# Substitutions in an antibody Fv against a DUF6314 protein

The target is a DUF6314 domain-containing protein from *Limosilactobacillus fermentum*.

Target sequence: MKLYDYFLGDWQLTGTSRILTGHATTMHGTWRFSPLSPDSLLLTENGEMIMGKTAAPLSFWREYRYQFAGDRVLVYFHDQPSGNYELYQAYRLDENGHLLVPDNTYLCALDTYDARFELDNAHFAQHTWVNGPQKDYRLDKELQRI

Starting Fv, numbered sequentially along each chain: VH: QVQLQESGPGLVKPSETLSLTCTVSGFSIRRNYWHWVRQAPGKGLEWLGVIIGISLRYYNTPFTSRLTISVDTSKNQFSLKLSSVTAADTAVYYCARLLDDALDHWGQGTLVTVSS VL: EIVLTQSPDFQSVTPKEKVTITCRASQSPGTTLHWYQQKPDQSPKLLIKHATTLESGIPSRFSGSGSGTDFTLTINSLEAEDAATYYCQQGLFDLVTFGQGTKLEIK

Structure prediction before any mutation:
């Protein structure tokens, strides 16, 4: 296995973000996990997001390094110019092999980012809660193996 | 105490790439929200995009194919590259920090002229 | 996206007068509505955040009000140094939209 082999490859992204008071976005795109080392994958996320009913799509892009160690996944931001990286969240697979549960939250300015994964055979979900003085919303992403 | 300063060439030829750097002083670039905004002469403010933390980027729709925002944490800088420029890209370019969803600190701005 | 429409585009004003500038949103931005002042040849300066909160160091003659989709910036006794362009801005989901601006000139 295990988690390295599970994630490796291309996944179709669909998702939503929702503020609890009503505003929402929808998104679509791709997650690509490509080999970086024997125990790590580079995730590249590319997509488009639409706010509300009629907006033109807004593009988004990010990279993460997923480091695998048994039942753990450590997810790092990658700072290309400096070669440095910073931990986003570390996750541990639950006893049943269905959830990646975070060990920590990520603080950006005054806002907390907290994600977890729900794993299925050829599909997984990532749910992120973003909470801060002016933020209180969920990012719900569904990933389907291509 | 937080200061932002734009730097880069003031003149860029059509079809080339506009490249600017924002140097942040008195505050860490990590774990923050960093924006680029521009203003054509005599016109209003136009949002270009944001980098969140050091990874997540959102680009405004008109710039999706031409814009790159990046960060260099070792220099406490973030940067803008806008490819394939035309005269319509002539503007004063500002970098700014967002805190509590408002842009509370702005650089002084730098004029970039796109001309042969 | 949320479109912000300001009114008026331009206003010539006399010192000591009360001035009001409006910002109408195509959809409610909640409280993520902010006002900026930009004097000639300067960068924008945050005046009011979250519709009504005066930023530190800003004179008390400035105030903000409104909710839903209709917001107002008020200058209660205009001073000559208030000649500037004023912008409203929303920041929902860390995505920024500006109004088109309102230019105030002194008569």

Every structure and effect described here comes from a computational prediction, not a measurement.

## The heavy-chain loops

Step 1. Is heavy-chain N32Q predicted to improve binding?

Result: No, it is roughly neutral, so the starting design remains the incumbent, the best so far. In CDR-H1, asparagine only grazes target C108 and A109. The longer glutamine rests against A109, but heavy-chain Y58 loses contact with target L58.

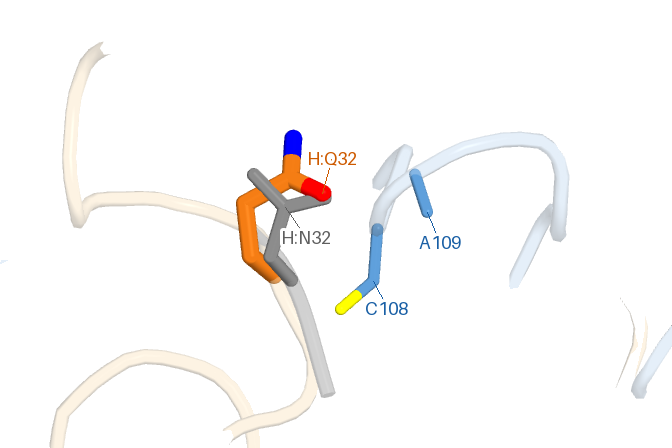
Heavy-chain N32Q, with the old side chain gray, the new one orange, and target C108 and A109 blue. Only one of the repeated predictions is pictured each time, with dashes for its possible hydrogen bonds; the text follows the consensus of the predictions, so the two can differ.

Step 2. Imagine the incumbent with only heavy-chain S55T changed. How would its affinity compare?

Result: Predicted affinity is higher, and S55T is carried forward. Both CDR-H2 residues hydrogen-bond to the backbone of target E63 and touch target F77. Threonine also meets target R62 and Y64, so its extra methyl probably fills spare room while the hydroxyl keeps its partner.

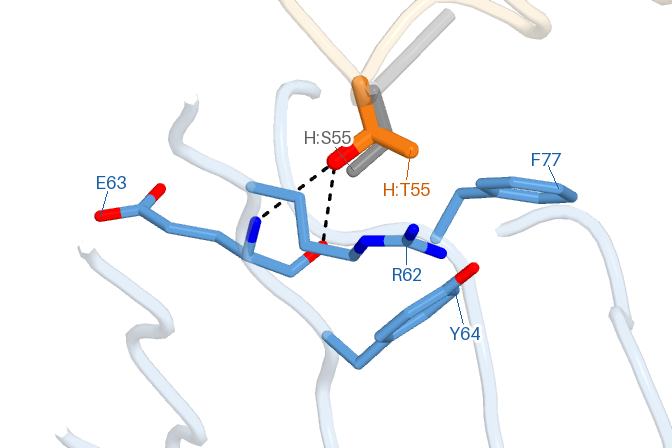
Heavy-chain S55T with target R62, E63, Y64 and F77.

Step 3. True or false: heavy-chain G53P is expected to weaken binding.

Result: True, and it is set aside. Glycine lightly brushes target F77, Y106 and C108, whereas proline makes no lasting contact. Its ring may impose an unsuitable backbone shape on CDR-H2.

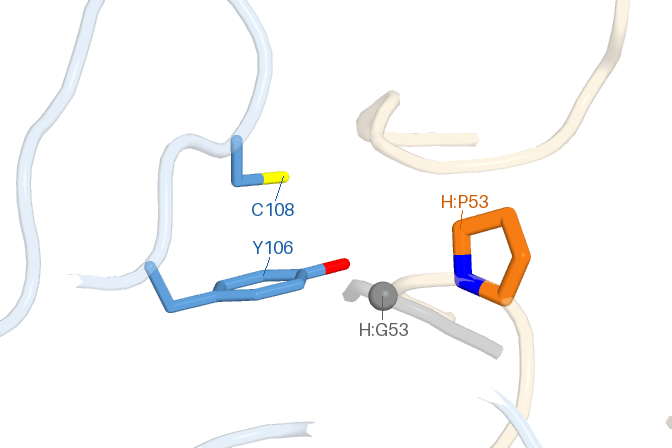
Heavy-chain G53P with target Y106 and C108.

Step 4. How would you describe the impact of heavy-chain R31L on predicted binding?

Result: Strongly negative, so arginine stays. Leucine preserves the backbone hydrogen bond from CDR-H1 to target A109 but gives up a salt bridge with target E86 and packing against target Y106. This site seems to favor a long, positive side chain.

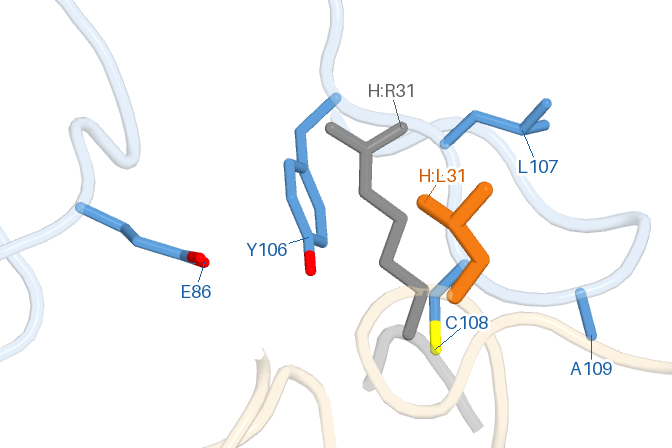
Heavy-chain R31L with target E86, Y106 and A109.

Step 5. Does heavy-chain R57K improve modelled binding?

Result: No, it makes it far worse and is dropped. Both CDR-H2 residues lie against target W61. Lysine gains a salt bridge with target D79, but the backbone hydrogen bond to W61 disappears and heavy-chain T55 leaves target Y64. Backbone pairing may matter more here than the new charge pair.

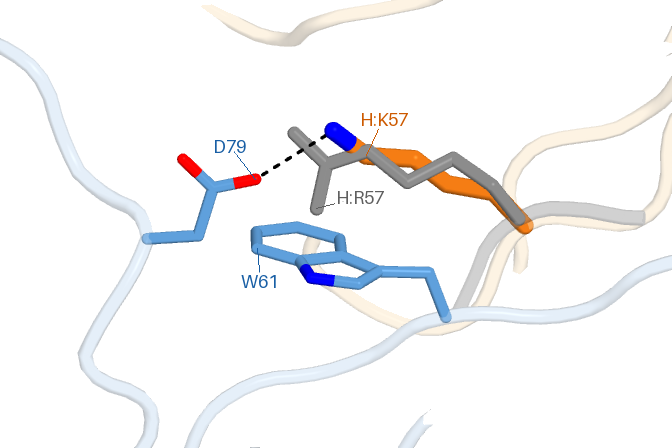
Heavy-chain R57K with target W61 and D79.

Step 6. Suppose heavy-chain G53Y and L56I are made together. How would affinity compare with the incumbent's?

Result: It is predicted to be much lower, and neither is kept. Beforehand, G53 skims target F77, Y106 and C108, and L56 leans on target R62. The variant cannot be placed reliably, so its contacts are unknown. Crowding by tyrosine is plausible, but either substitution could be responsible.

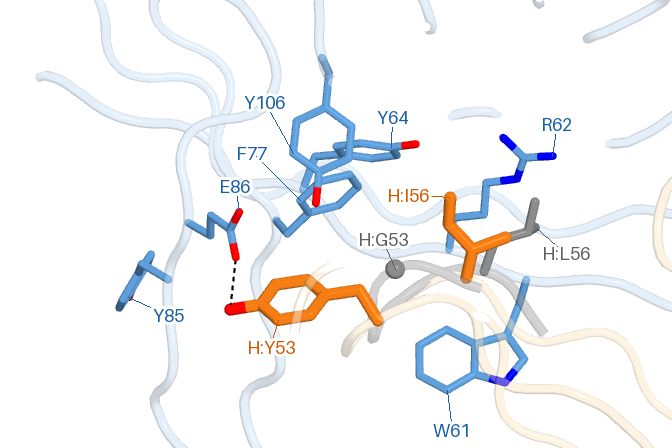
Heavy-chain G53Y and L56I with target R62, F77 and Y106.

Step 7. True or false: with heavy-chain R31K and L99I, predicted binding falls below the incumbent's.

Result: False; it is about the same, and the incumbent stands. Lysine reproduces arginine's contacts with target E86, Y106 and A109, supporting a preference for length and positive charge. In CDR-H3, isoleucine sits against target L110 as leucine does.

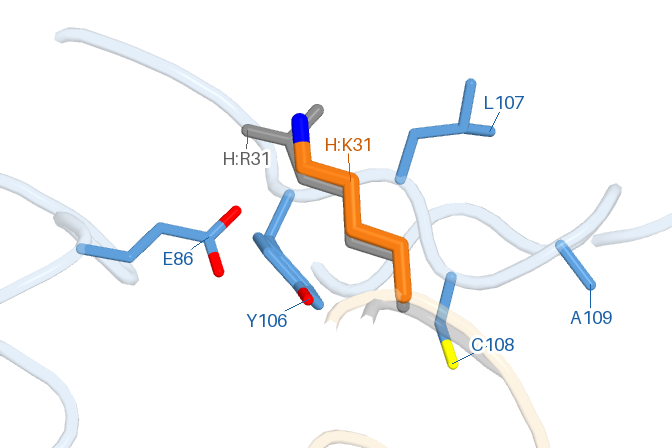
Heavy-chain R31K with target E86, Y106 and A109.

Step 8. What impact do heavy-chain T55V and L56K have together?

Result: A large negative one on predicted binding, so both are discarded. No trustworthy bound arrangement emerges. Valine lacks the hydroxyl that threonine offers target E63, and lysine puts positive charge where leucine meets target R62. Either might explain the loss.

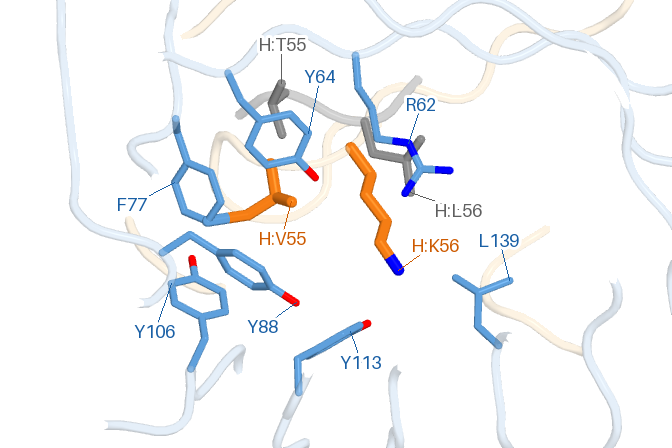
Heavy-chain T55V and L56K with target R62, Y64 and F77.

## Light-chain loops, CDR-H2 and CDR-H1

Step 9. Is light-chain L92G expected to strengthen binding?

Result: No, the prediction is far worse, and leucine stays. This CDR-L3 residue rests on target H23, while the glycine variant has no dependable placement. Removing the side chain may both sacrifice that contact and loosen the loop.

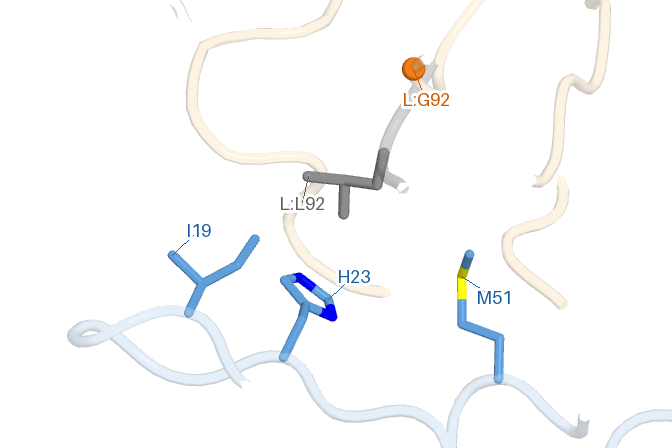
Light-chain L92G, laid onto the earlier design's pose, with target I19, H23 and M51.

Step 10. Picture a binder differing from the incumbent only by heavy-chain I54L. How would its affinity compare?

Result: Computed affinity is roughly unchanged, so isoleucine remains. Both isomers contact target F77, suggesting that this part of CDR-H2 tolerates either hydrophobic shape.

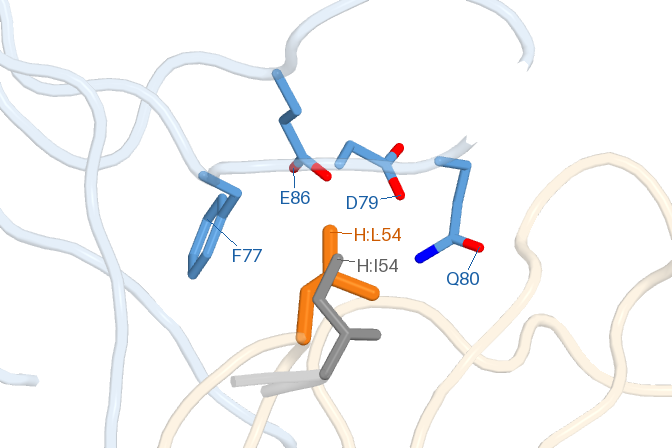
Heavy-chain I54L with target F77, D79, Q80 and E86.

Step 11. True or false: light-chain Q27K and F93I together lower predicted affinity.

Result: True, by a wide margin, and neither is kept. In CDR-L3, phenylalanine spans a target patch including I19, H23, T25, M51 and Y137, whereas isoleucine scarcely reaches Y137. In CDR-L1, glutamine's packing against target H23 dwindles to a glancing contact with lysine. Losing the broad aromatic ring is a plausible cause, though neither substitution is tested alone.

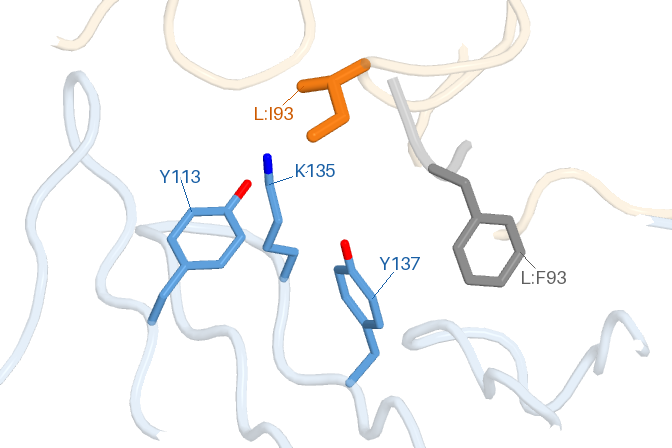
Light-chain F93I, with the old binder laid onto the new pose, and target Y113, K135 and Y137.

Step 12. How would you describe the effect of heavy-chain R31V on modelled binding?

Result: Negative, and the incumbent holds. Like leucine, valine retains the backbone bond to target A109 but loses target E86 and Y106, again pointing to charge and reach. These contacts do not explain why valine costs less than leucine.

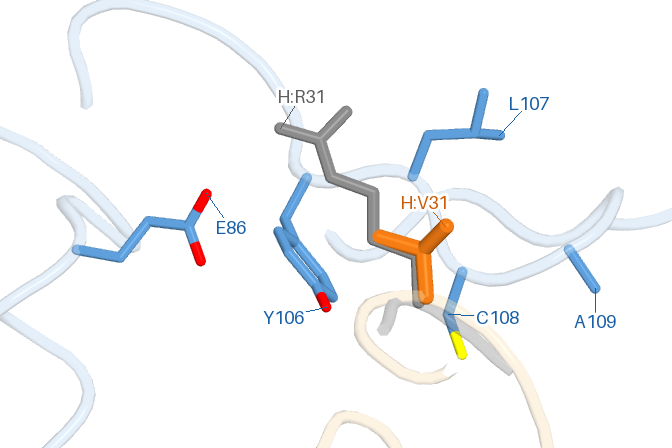
Heavy-chain R31V with target E86, Y106 and A109.

Step 13. Do heavy-chain Y33K and L56T together improve predicted binding?

Result: Yes, and both join the incumbent. In CDR-H1, tyrosine hydrogen-bonds to target D111, Y113 and K135. Lysine keeps the Y113 bond and packing against target C108, and forms a salt bridge with D111, although it lies near the positive K135. At position 56, threonine keeps leucine's contact with target R62 and adds a hydrogen bond. Both may better suit their charged neighbors, but the credit cannot be divided.

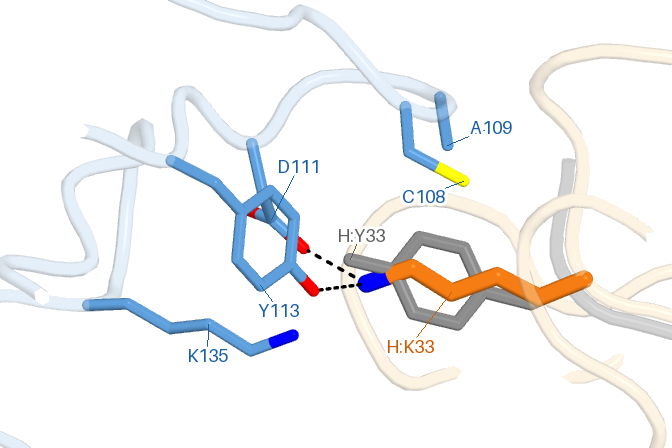
Heavy-chain Y33K with target C108, D111, Y113 and K135.

## The CDR3 loops and CDR-H2

Step 14. Imagine adding heavy-chain D101G and light-chain L95N. How would affinity compare?

Result: It is predicted to be far lower, so both are dropped. Glycine removes a CDR-H3 salt bridge with target K135. In CDR-L3, leucine touches target M49 and M51, while asparagine meets target M51 and L58. The missing charge, a polar amide on a hydrophobic patch, or both could be at fault.

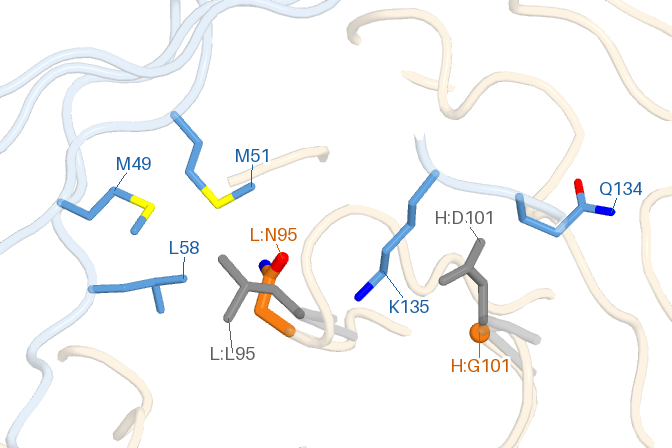
Light-chain L95N and heavy-chain D101G with target M49, M51, L58 and K135.

Step 15. True or false: with light-chain L95W, the binder is expected to bind less well than the incumbent.

Result: True, and leucine stays. Tryptophan retains target M49 and M51 and also reaches target T25 and L58, so the contacts alone do not explain the decline. Touching more surface need not mean fitting better.

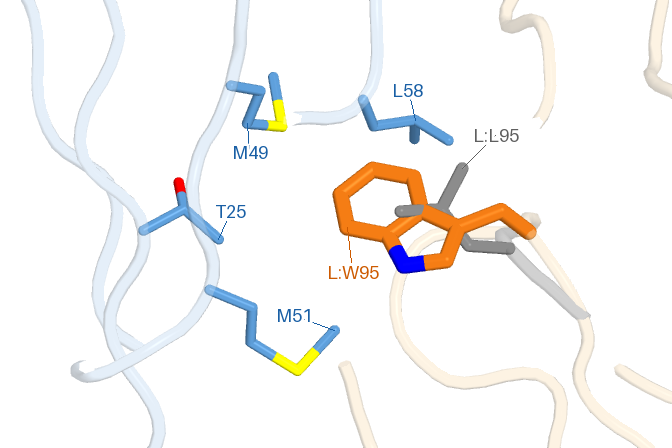
Light-chain L95W with target T25, M49, M51 and L58.

Step 16. What is the impact of heavy-chain G53A on predicted binding?

Result: Positive, and it is carried forward. Glycine only brushes target F77 and C108, whereas alanine settles against F77. A methyl probably fills a small gap without proline's backbone restriction or tyrosine's bulk. Heavy-chain T61 also gains contact with target A56.

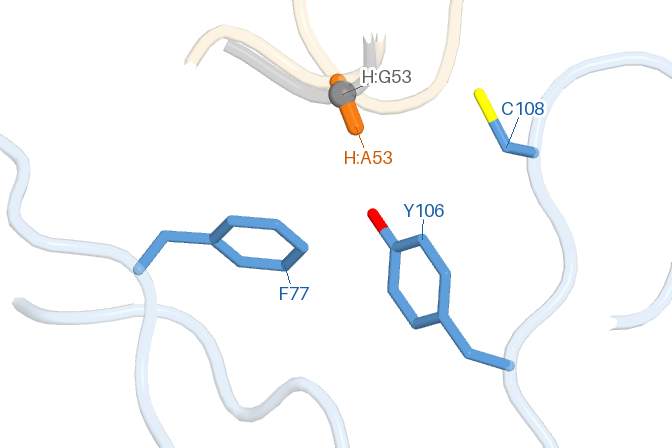
Heavy-chain G53A with target F77, Y106 and C108.

## The whole interface

The best design carries heavy-chain Y33K, G53A, S55T and L56T, and is predicted to bind far better than the start.

Final sequence: VH: QVQLQESGPGLVKPSETLSLTCTVSGFSIRRNKWHWVRQAPGKGLEWLGVIIAITTRYYNTPFTSRLTISVDTSKNQFSLKLSSVTAADTAVYYCARLLDDALDHWGQGTLVTVSS VL: EIVLTQSPDFQSVTPKEKVTITCRASQSPGTTLHWYQQKPDQSPKLLIKHATTLESGIPSRFSGSGSGTDFTLTINSLEAEDAATYYCQQGLFDLVTFGQGTKLEIK

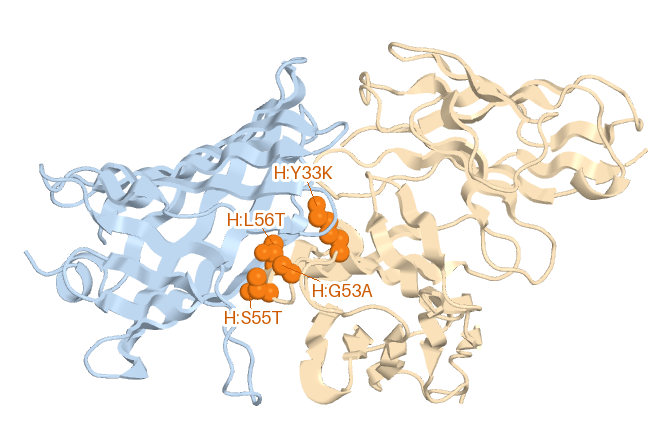
The final complex, with the target pale blue, the binder pale orange, and side chains that differ from the start as orange spheres.

In the heavy chain, the predictions favor arginine or lysine at 31, facing target E86 and Y106. Around target F77, they favor alanine at heavy-chain 53, isoleucine or leucine at 54, and threonine at 55. Heavy-chain R57 preserves backbone pairing with target W61. Heavy-chain K33 and T56, facing target D111 and R62, are favored as a pair.

In the light chain, they favor leucine at 92, against target H23, and at 95, against target M49 and M51. Aromatic light-chain F93 and acidic heavy-chain D101 also seem worth keeping, though that evidence comes from paired substitutions.

The predictions argue against leucine or valine at heavy-chain 31, proline and possibly bulky rings at 53, and even the conservative lysine at 57. In the light chain, they disfavor stripping 92 to glycine or enlarging 95 to tryptophan.